Side-chain replacements in a minibinder for an ACT domain protein

The surface this binder covers consists of an exposed strand, a short helix beside it and neighbouring loops, with aromatic side chains set among polar and charged ones. It belongs to an ACT domain-containing protein from Colwelliaceae, of which the sequence shown may be one domain.

Target: MALTLKRLNESFTIHRLSKERDIPDQVFTAPIYFIAKTFNEVSIVLPENIKINSDAIETNWQALEVVGPLDFSLTGILSRIATLLANESISIFAISTFDTDYILVKKEAISAAIETLKLNDYNVIE

Starting minibinder: SSRRARVRRVLSDLGAELRRRYGDDLDFAAGPQEPDGEYVLLMSPKRPPESEEERRRLRAIFEDAERLFAEAVARIN

Here is the predicted structure of the unmutated complex.
């Protein structure tokens, strides 16, 4: 059974803030975002057109969403994809939620990432 | 060992509770990011907000989730 990934239209920025900082109101205006809070910091993934002040920023990220078919026995999906892309020297930023997984890659690497996935029996919708 | 297992259970229960409270509007994770990631509380919207009131609600939900995350972790330590 071939797993399907979907390339999202947006380009993303990844922001880092200290845990003491309030989340900027602009974050909650975005149609898509990811707020990840750890014990020491906050990471915010935003469409590039949403501008906020932060302690660090990484630009030019593209996203692949794992859309299905999903099976609870496939909890290692993200690990397998990360390994495939690492073998091609493609760095990723991974986001795993209860409902789905996202794999972010740099804009300059997205075409190679998609090609690698297709060669390894993944279906990718652009 | 047993502490890591307790943390995972506590954060898994938190994630399930947040999904019960807010899961129609928001996607959550609470626990380690695979494969050997840091413990996180993650939140994203399921759809774009349509109003200022909805944006304020999403912030309030995030603040509630953050408080519950901090309380859950504190109970383990």
């Amino acid at each position: 059974m071939a797993l399907t990934l979907k390339r999202l239209n947006e380009s993303f920025t990844i922001h880092r803030l200290s845990k003491e900082r309030d989340i900027p109101d602009q974050v909650f205006t975005a149609p898509i975002y990811f707020i990840a809070k750890t014990f020491n910091e906050v990471s915010i993934v935003l469409p590039e057109n949403i501008k906020i002040n932060s302690d660090a920023i990484e630009t030019n990220w593209q996203a692949l969403e794992v859309v299905g078919p999903l099976d609870f026995s496939l909890t290692g999906i993200l690990s397998r994809i990360a390994t495939l892309l690492a073998n091609e020297s493609i760095s990723i930023f991974a986001i795993s939620t209860f409902d789905t997984d996202y794999i972010l890659v740099k804009k300059e690497a997205i075409s190679a990432a998609i090609e690698t996935l297709k060669l390894n029996d993944y279906n990718v919708i652009e | 060992s047993s502490r890591r297992a307790r943390v995972r259970r506590v954060l898994s229960d938190l994630g399930a509770e947040l999904r019960r409270r807010y899961g129609d509007d928001l996607d959550f994770a609470a626990g380690p990011q695979e494969p050997d990631g840091e413990y996180v509380l993650l939140m994203s919207p399921k759809r774009p907000p349509e109003s200022e009131e909805e944006r304020r609600r999403l912030r309030a939900i995030f603040e509630d989730a953050e408080r519950l995350f901090a309380e859950a972790v504190a109970r383990i330590n």

The 77-residue binder pairs its second strand with the target's strand and lays its second helix against the target's helix. All structures and effects of replacements here are computed, not measured. Each mutant is made from the best design so far, the incumbent, and compared with it.

Problem 1. With V to I at position 40, would the binder hold the target more firmly? Solution. No, about as firmly as before, by prediction. On the binder's second strand, V40 rests against the target's T38, and the longer I40 also reaches A36. The extra methyl group appears to fit without adding much, and V stays.

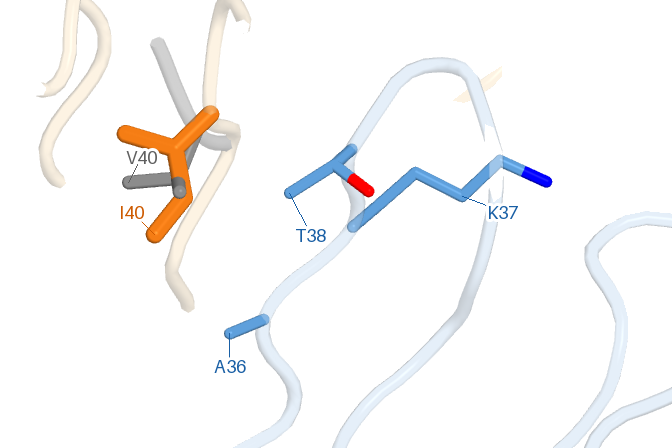
V to I at position 40 beside the target's A36, K37 and T38, with the old side chain gray, the new one orange and target residues blue. Only one of the repeated predictions is pictured each time, with dashes for its possible hydrogen bonds; only those that persist from model to model count as bonds in the text.

Problem 2. How does the mutant with Q to F at position 33 and R to F at position 59 compare in affinity? Solution. It is predicted to fall far short of the incumbent. The binder's Q33, on the first strand, hydrogen-bonds to the backbone of the target's S96. Its R59, on the second helix, bonds to the target's I23 backbone, forms a salt bridge with D25 and lies against F28. An F side chain can make none of these polar links, but the mutant cannot be placed reliably, and neither replacement can be blamed alone.

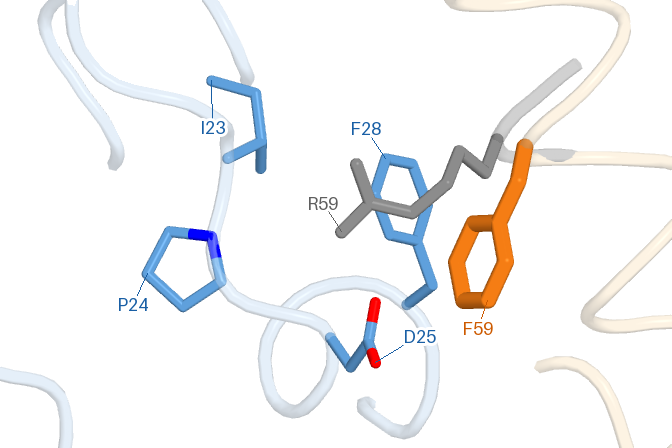
R to F at position 59, overlaid on the earlier design's pose, with the target's I23, P24, D25 and F28.

Problem 3. Do K to L at position 46 and E to T at position 66 make the binder less effective? Solution. Yes, less effective in the model. The binder's loop residue K46 forms a salt bridge with the target's D99, and its helical E66 forms another with the target's K37. The uncharged replacements only graze those partners. Lost charge pairing probably explains the decline, though each bridge's share is unknown.

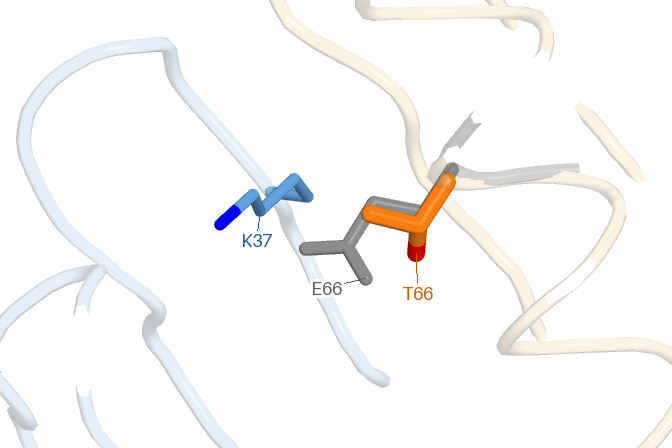
E to T at position 66, with the target's K37.

Problem 4. What is the verdict on E to N at position 38 with L to R at position 42? Solution. Strongly unfavourable: predicted binding drops steeply. Both sit on the binder's second strand, where E38 hydrogen-bonds to the target's T38 and L42 nestles against the target's I95 and T97. A charge forced into that partly nonpolar site could be costly, as could shortening E38. With no dependable model of the complex, both remain possibilities.

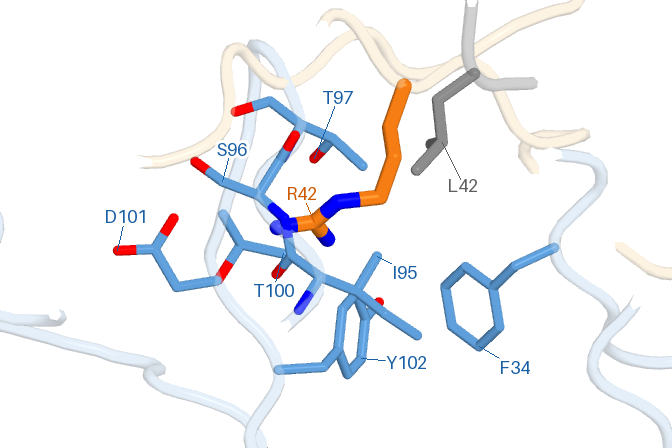
L to R at position 42, superimposed on the earlier design's pose, with the target's F34, I95, S96, T97, T100, D101 and Y102.

Problem 5. Would R to K at position 59 tighten the binder's hold? Solution. No, the computed hold is about the same. K59 keeps the salt bridge to the target's D25 and the contact with its F28, but loses the bond to its I23 backbone. The binder's Y39 also meets the target's F39. A long, positive side chain seems sufficient here, and the incumbent keeps R.

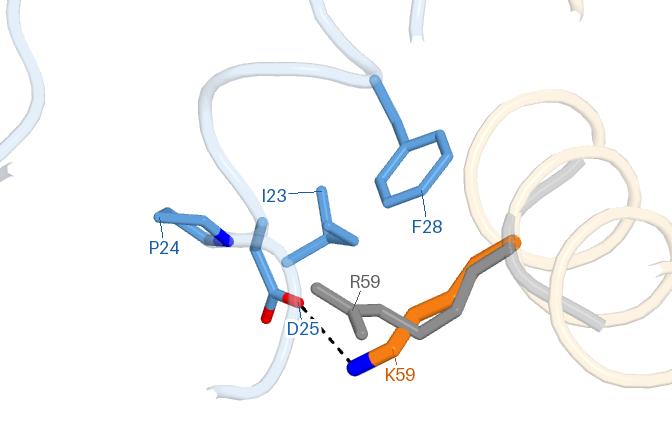
R to K at position 59, with the target's I23, P24, D25 and F28.

Problem 6. How does S to T at position 44, combined with R to D at position 59, measure up? Solution. Predicted affinity is far below the incumbent's. The binder's S44, on the second strand, lies against the target's F34, where T would add a branch. D59 would put a short acid where R paired with the target's acidic D25. Repulsion is plausible, but the replacements are not separated and the mutant's placement is uncertain.

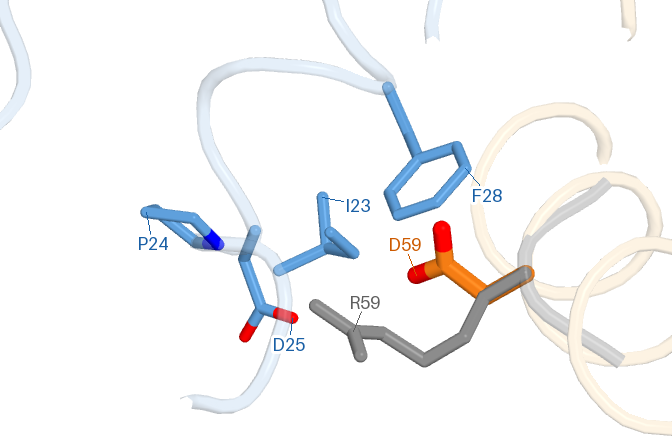
R to D at position 59, laid over the earlier design's pose, with the target's I23, P24, D25 and F28.

Problem 7. Does F to Y at position 62 weaken the binder? Solution. No, it is predicted to bind better, and the mutant becomes the incumbent. Either ring, projecting from the second helix, sits against the target's I23, F28 and I35. Elsewhere, the binder's Y39 meets the target's F39, its S44 bonds to the target's Y33 backbone, and its P49 leaves the target's T29. The hydroxyl has no evident partner, so a small shift in seating may be responsible.

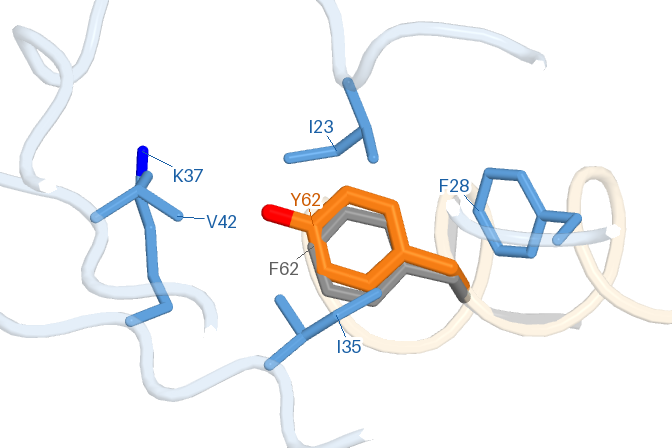
F to Y at position 62, with the target's I23, F28, I35, K37 and V42.

Problem 8. How should D to Y at position 27 be judged? Solution. Very unfavourably, as computed binding falls sharply. On the binder's first strand, D27 hydrogen-bonds to the target's T97 and D99 backbone, despite lying near D99's like charge. Y27 still touches both residues but makes neither bond, and the binder's K46 loses its bridge to D99. The small polar network seems worth more than relief from repulsion.

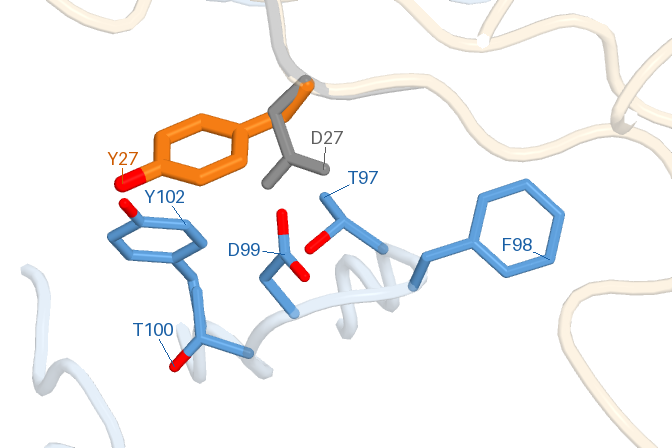
D to Y at position 27, with the target's T97, F98, D99, T100 and Y102.

Problem 9. Given R to N at position 59, would the binder grip more firmly? Solution. No, far less firmly according to the prediction, which finds no convincing arrangement for the pair. N can hydrogen-bond, but it is short and neutral and cannot replace the salt bridge to the target's D25. Polarity alone appears insufficient.

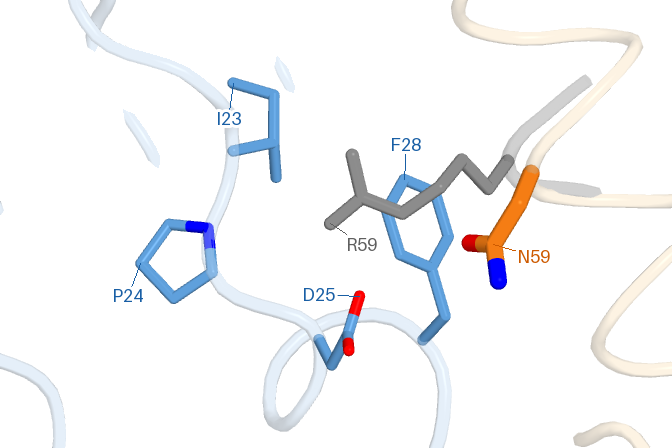
R to N at position 59, overlaid on the earlier design's pose, with the target's I23, P24, D25 and F28.

Problem 10. Where does R to L at position 59 stand in affinity? Solution. It is expected to trail the incumbent by a wide margin, and its bound position is unresolved. L might cover the target's F28 but offers nothing to D25 or the I23 backbone. Of the residues tried here, only K substitutes for R, which points to positive charge on a long side chain.

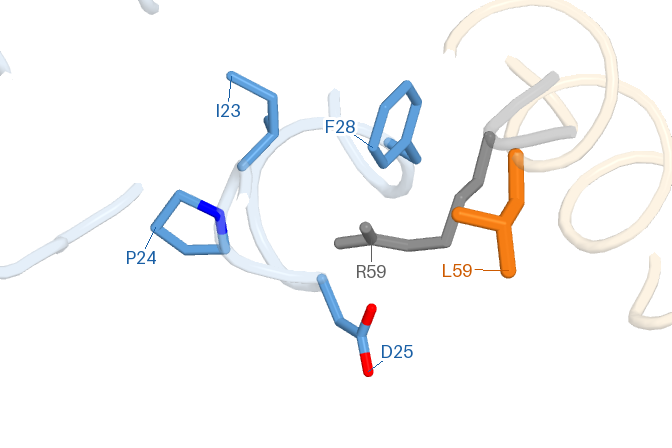
L in place of R at position 59, set on the earlier design's pose, with the target's I23, P24, D25 and F28.

Problem 11. Does E to H at position 38 make the binder less effective? Solution. Yes, predicted binding is weaker. H38 gives up the hydrogen bond and packing with the target's T38 and only brushes its N40. The binder's Q33 and Y39 also lose the target's S96 and F39, while its P49 regains the target's T29. The ring probably cannot reproduce the flexible acid's bonding geometry.

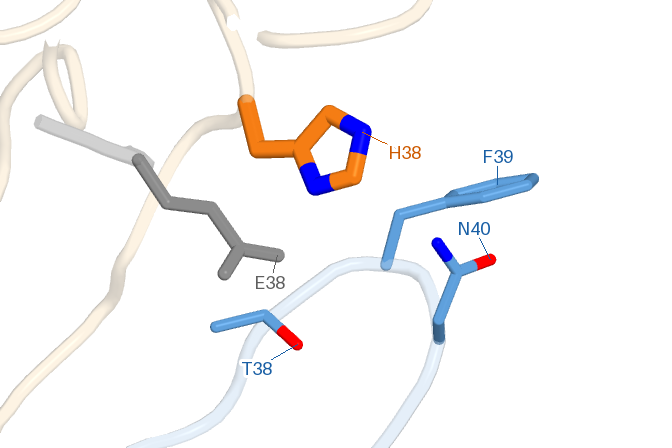
E to H at position 38, with the target's T38, F39 and N40.

Problem 12. What verdict fits L to I at position 42 with R to H at position 55? Solution. Favourable: modelled binding rises, and both replacements join the incumbent. The binder's I42 keeps the target's A36 and T97 but loses I95, while H55, on the second helix, touches the target's F28 and T29 as R did. The binder's V40 gains contact with the target's K37. I suits strands, and H may suit an aromatic neighbour, but neither can be credited alone.

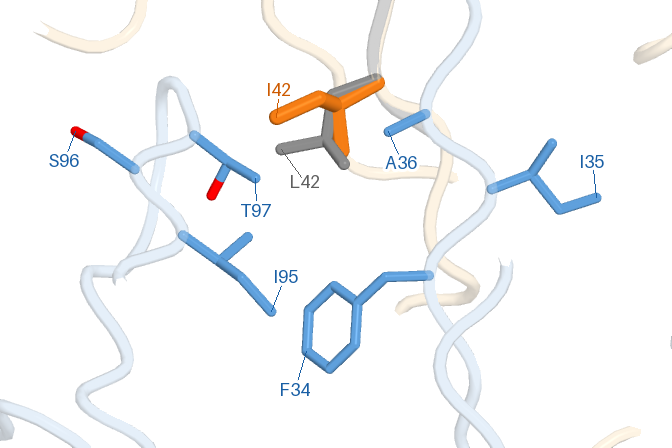
L to I at position 42, with the target's F34, I35, A36, I95, S96 and T97.

Problem 13. Would Y to R at position 39 give a firmer hold? Solution. No, the predicted hold is much the same, and Y stays. The binder's Y39, on the second strand, leans on the target's F39, whereas R39 just skims K37, T38 and F39. The binder's Q33, V40 and V73 lose packing too, suggesting that these contacts contribute little.

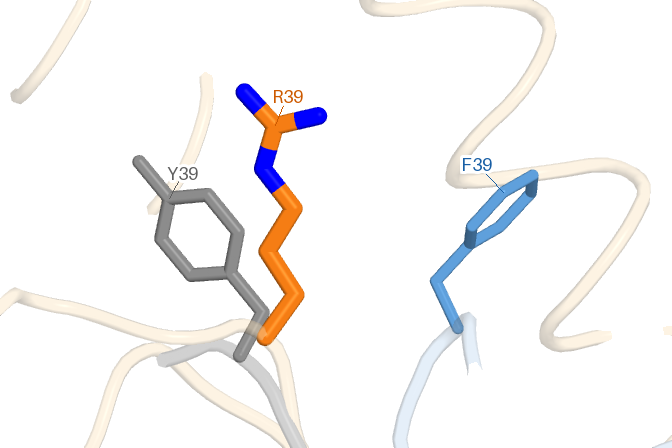
Y to R at position 39, with the target's F39.

Problem 14. How does V to A at position 73 compare with the incumbent? Solution. It matches closely in computed affinity and is not adopted. Near the end of the binder's second helix, both side chains reach the target's F39, so the extra bulk of V seems unnecessary.

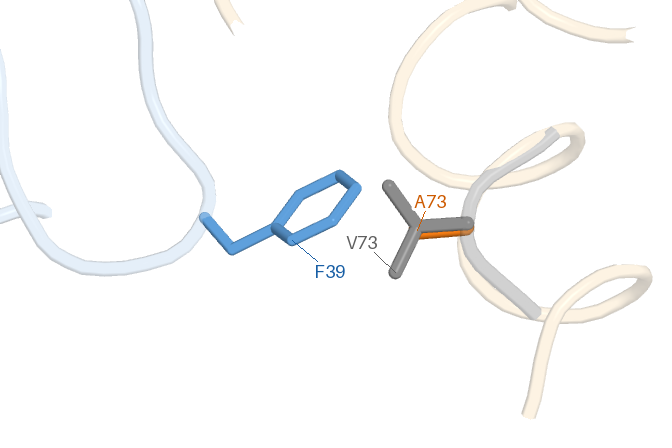
V to A at position 73, with the target's F39.

Problem 15. Does L to M at position 41 impair binding? Solution. No, the mutant is predicted to be about equally effective, and L remains. This strand position bonds to the target's K37 backbone to backbone, which M does too, probably explaining the tolerance. The binder's Q33 loses the target's S96, and its V40 loses the target's K37, at no apparent cost.

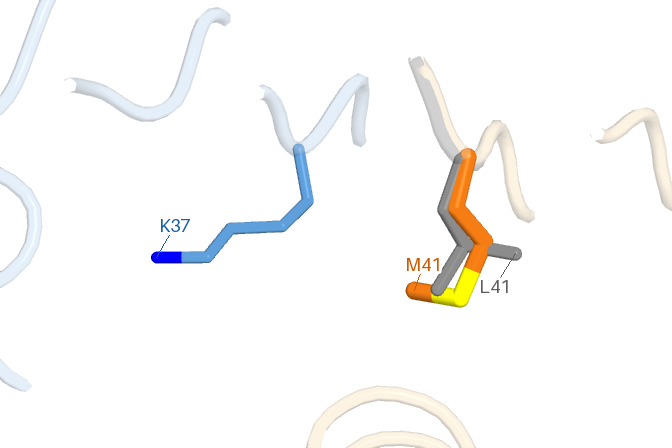
L to M at position 41, with the target's K37.

Problem 16. What is the verdict on L to Q at position 58? Solution. Favourable: predicted binding goes up, making this the incumbent. From the second helix, the binder's L58 scarcely reaches the target's F28 and Y33, whereas Q58 presses against F28 and hydrogen-bonds to Y33. The binder's M43 also settles against Y33. These gains apparently outweigh the loss of two bonds, from the binder's F28 and Q33 to the backbones of the target's F98 and S96.

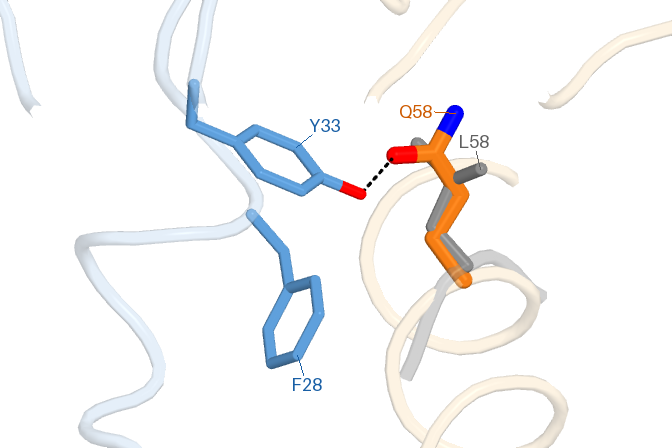
L to Q at position 58, with the target's F28 and Y33.

Problem 17. With M to R at position 43, would the binder hold on more firmly? Solution. No, much less firmly in the model. The binder's R43 keeps the strand's backbone bond to the target's I35, but its side chain moves from the target's Y33 to I35. The binder's V40 and P49 lose the target's A36 and A30, though its F28 regains the bond to the target's F98. A charge beside nonpolar I35 is the likely liability.

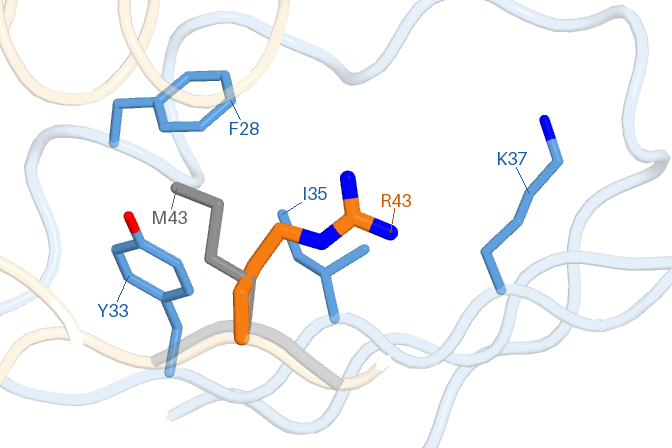
M to R at position 43, with the target's F28, Y33, I35 and K37.

The best design overall is mutant 16, which carries L to I at position 42, R to H at position 55, L to Q at position 58 and F to Y at position 62. Its interface is modelled with confidence, and it is predicted to bind far better than the starting design.

Final minibinder: SSRRARVRRVLSDLGAELRRRYGDDLDFAAGPQEPDGEYVLIMSPKRPPESEEEHRRQRAIYEDAERLFAEAVARIN

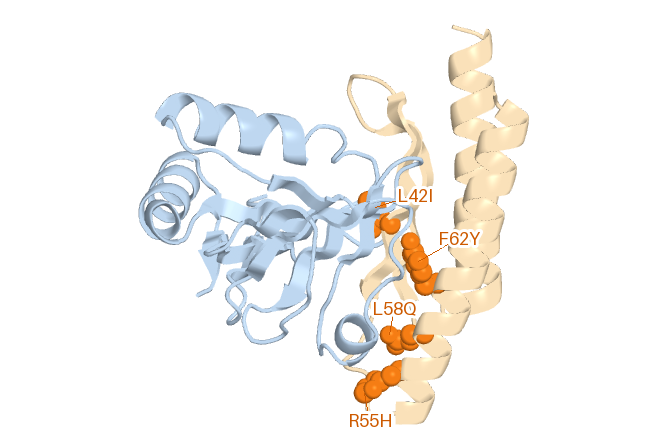
The final complex, with the target pale blue, the binder pale orange and side chains that differ from the start as orange spheres.

The predictions favour a binder that pairs with the target's I35 and K37 through the backbone at positions 43 and 41, with nonpolar side chains at 42 and 43. Along the binder's second helix, they favour Y62 over the target's I23, F28 and I35, Q58 bonding to the target's Y33, and a long positive residue at 59 facing the target's D25. The binder's D27 and E38 supply hydrogen bonds to the target's T97 and T38, while its positions 39, 40, 41 and 73 tolerate the replacements tried.

The predictions disfavour short or uncharged residues at binder position 59, the rings tried at 27 and 38, and R at 43. With less certainty, because the replacements came in pairs, they also discourage R at 42 and removing the charges at 46 and 66 together.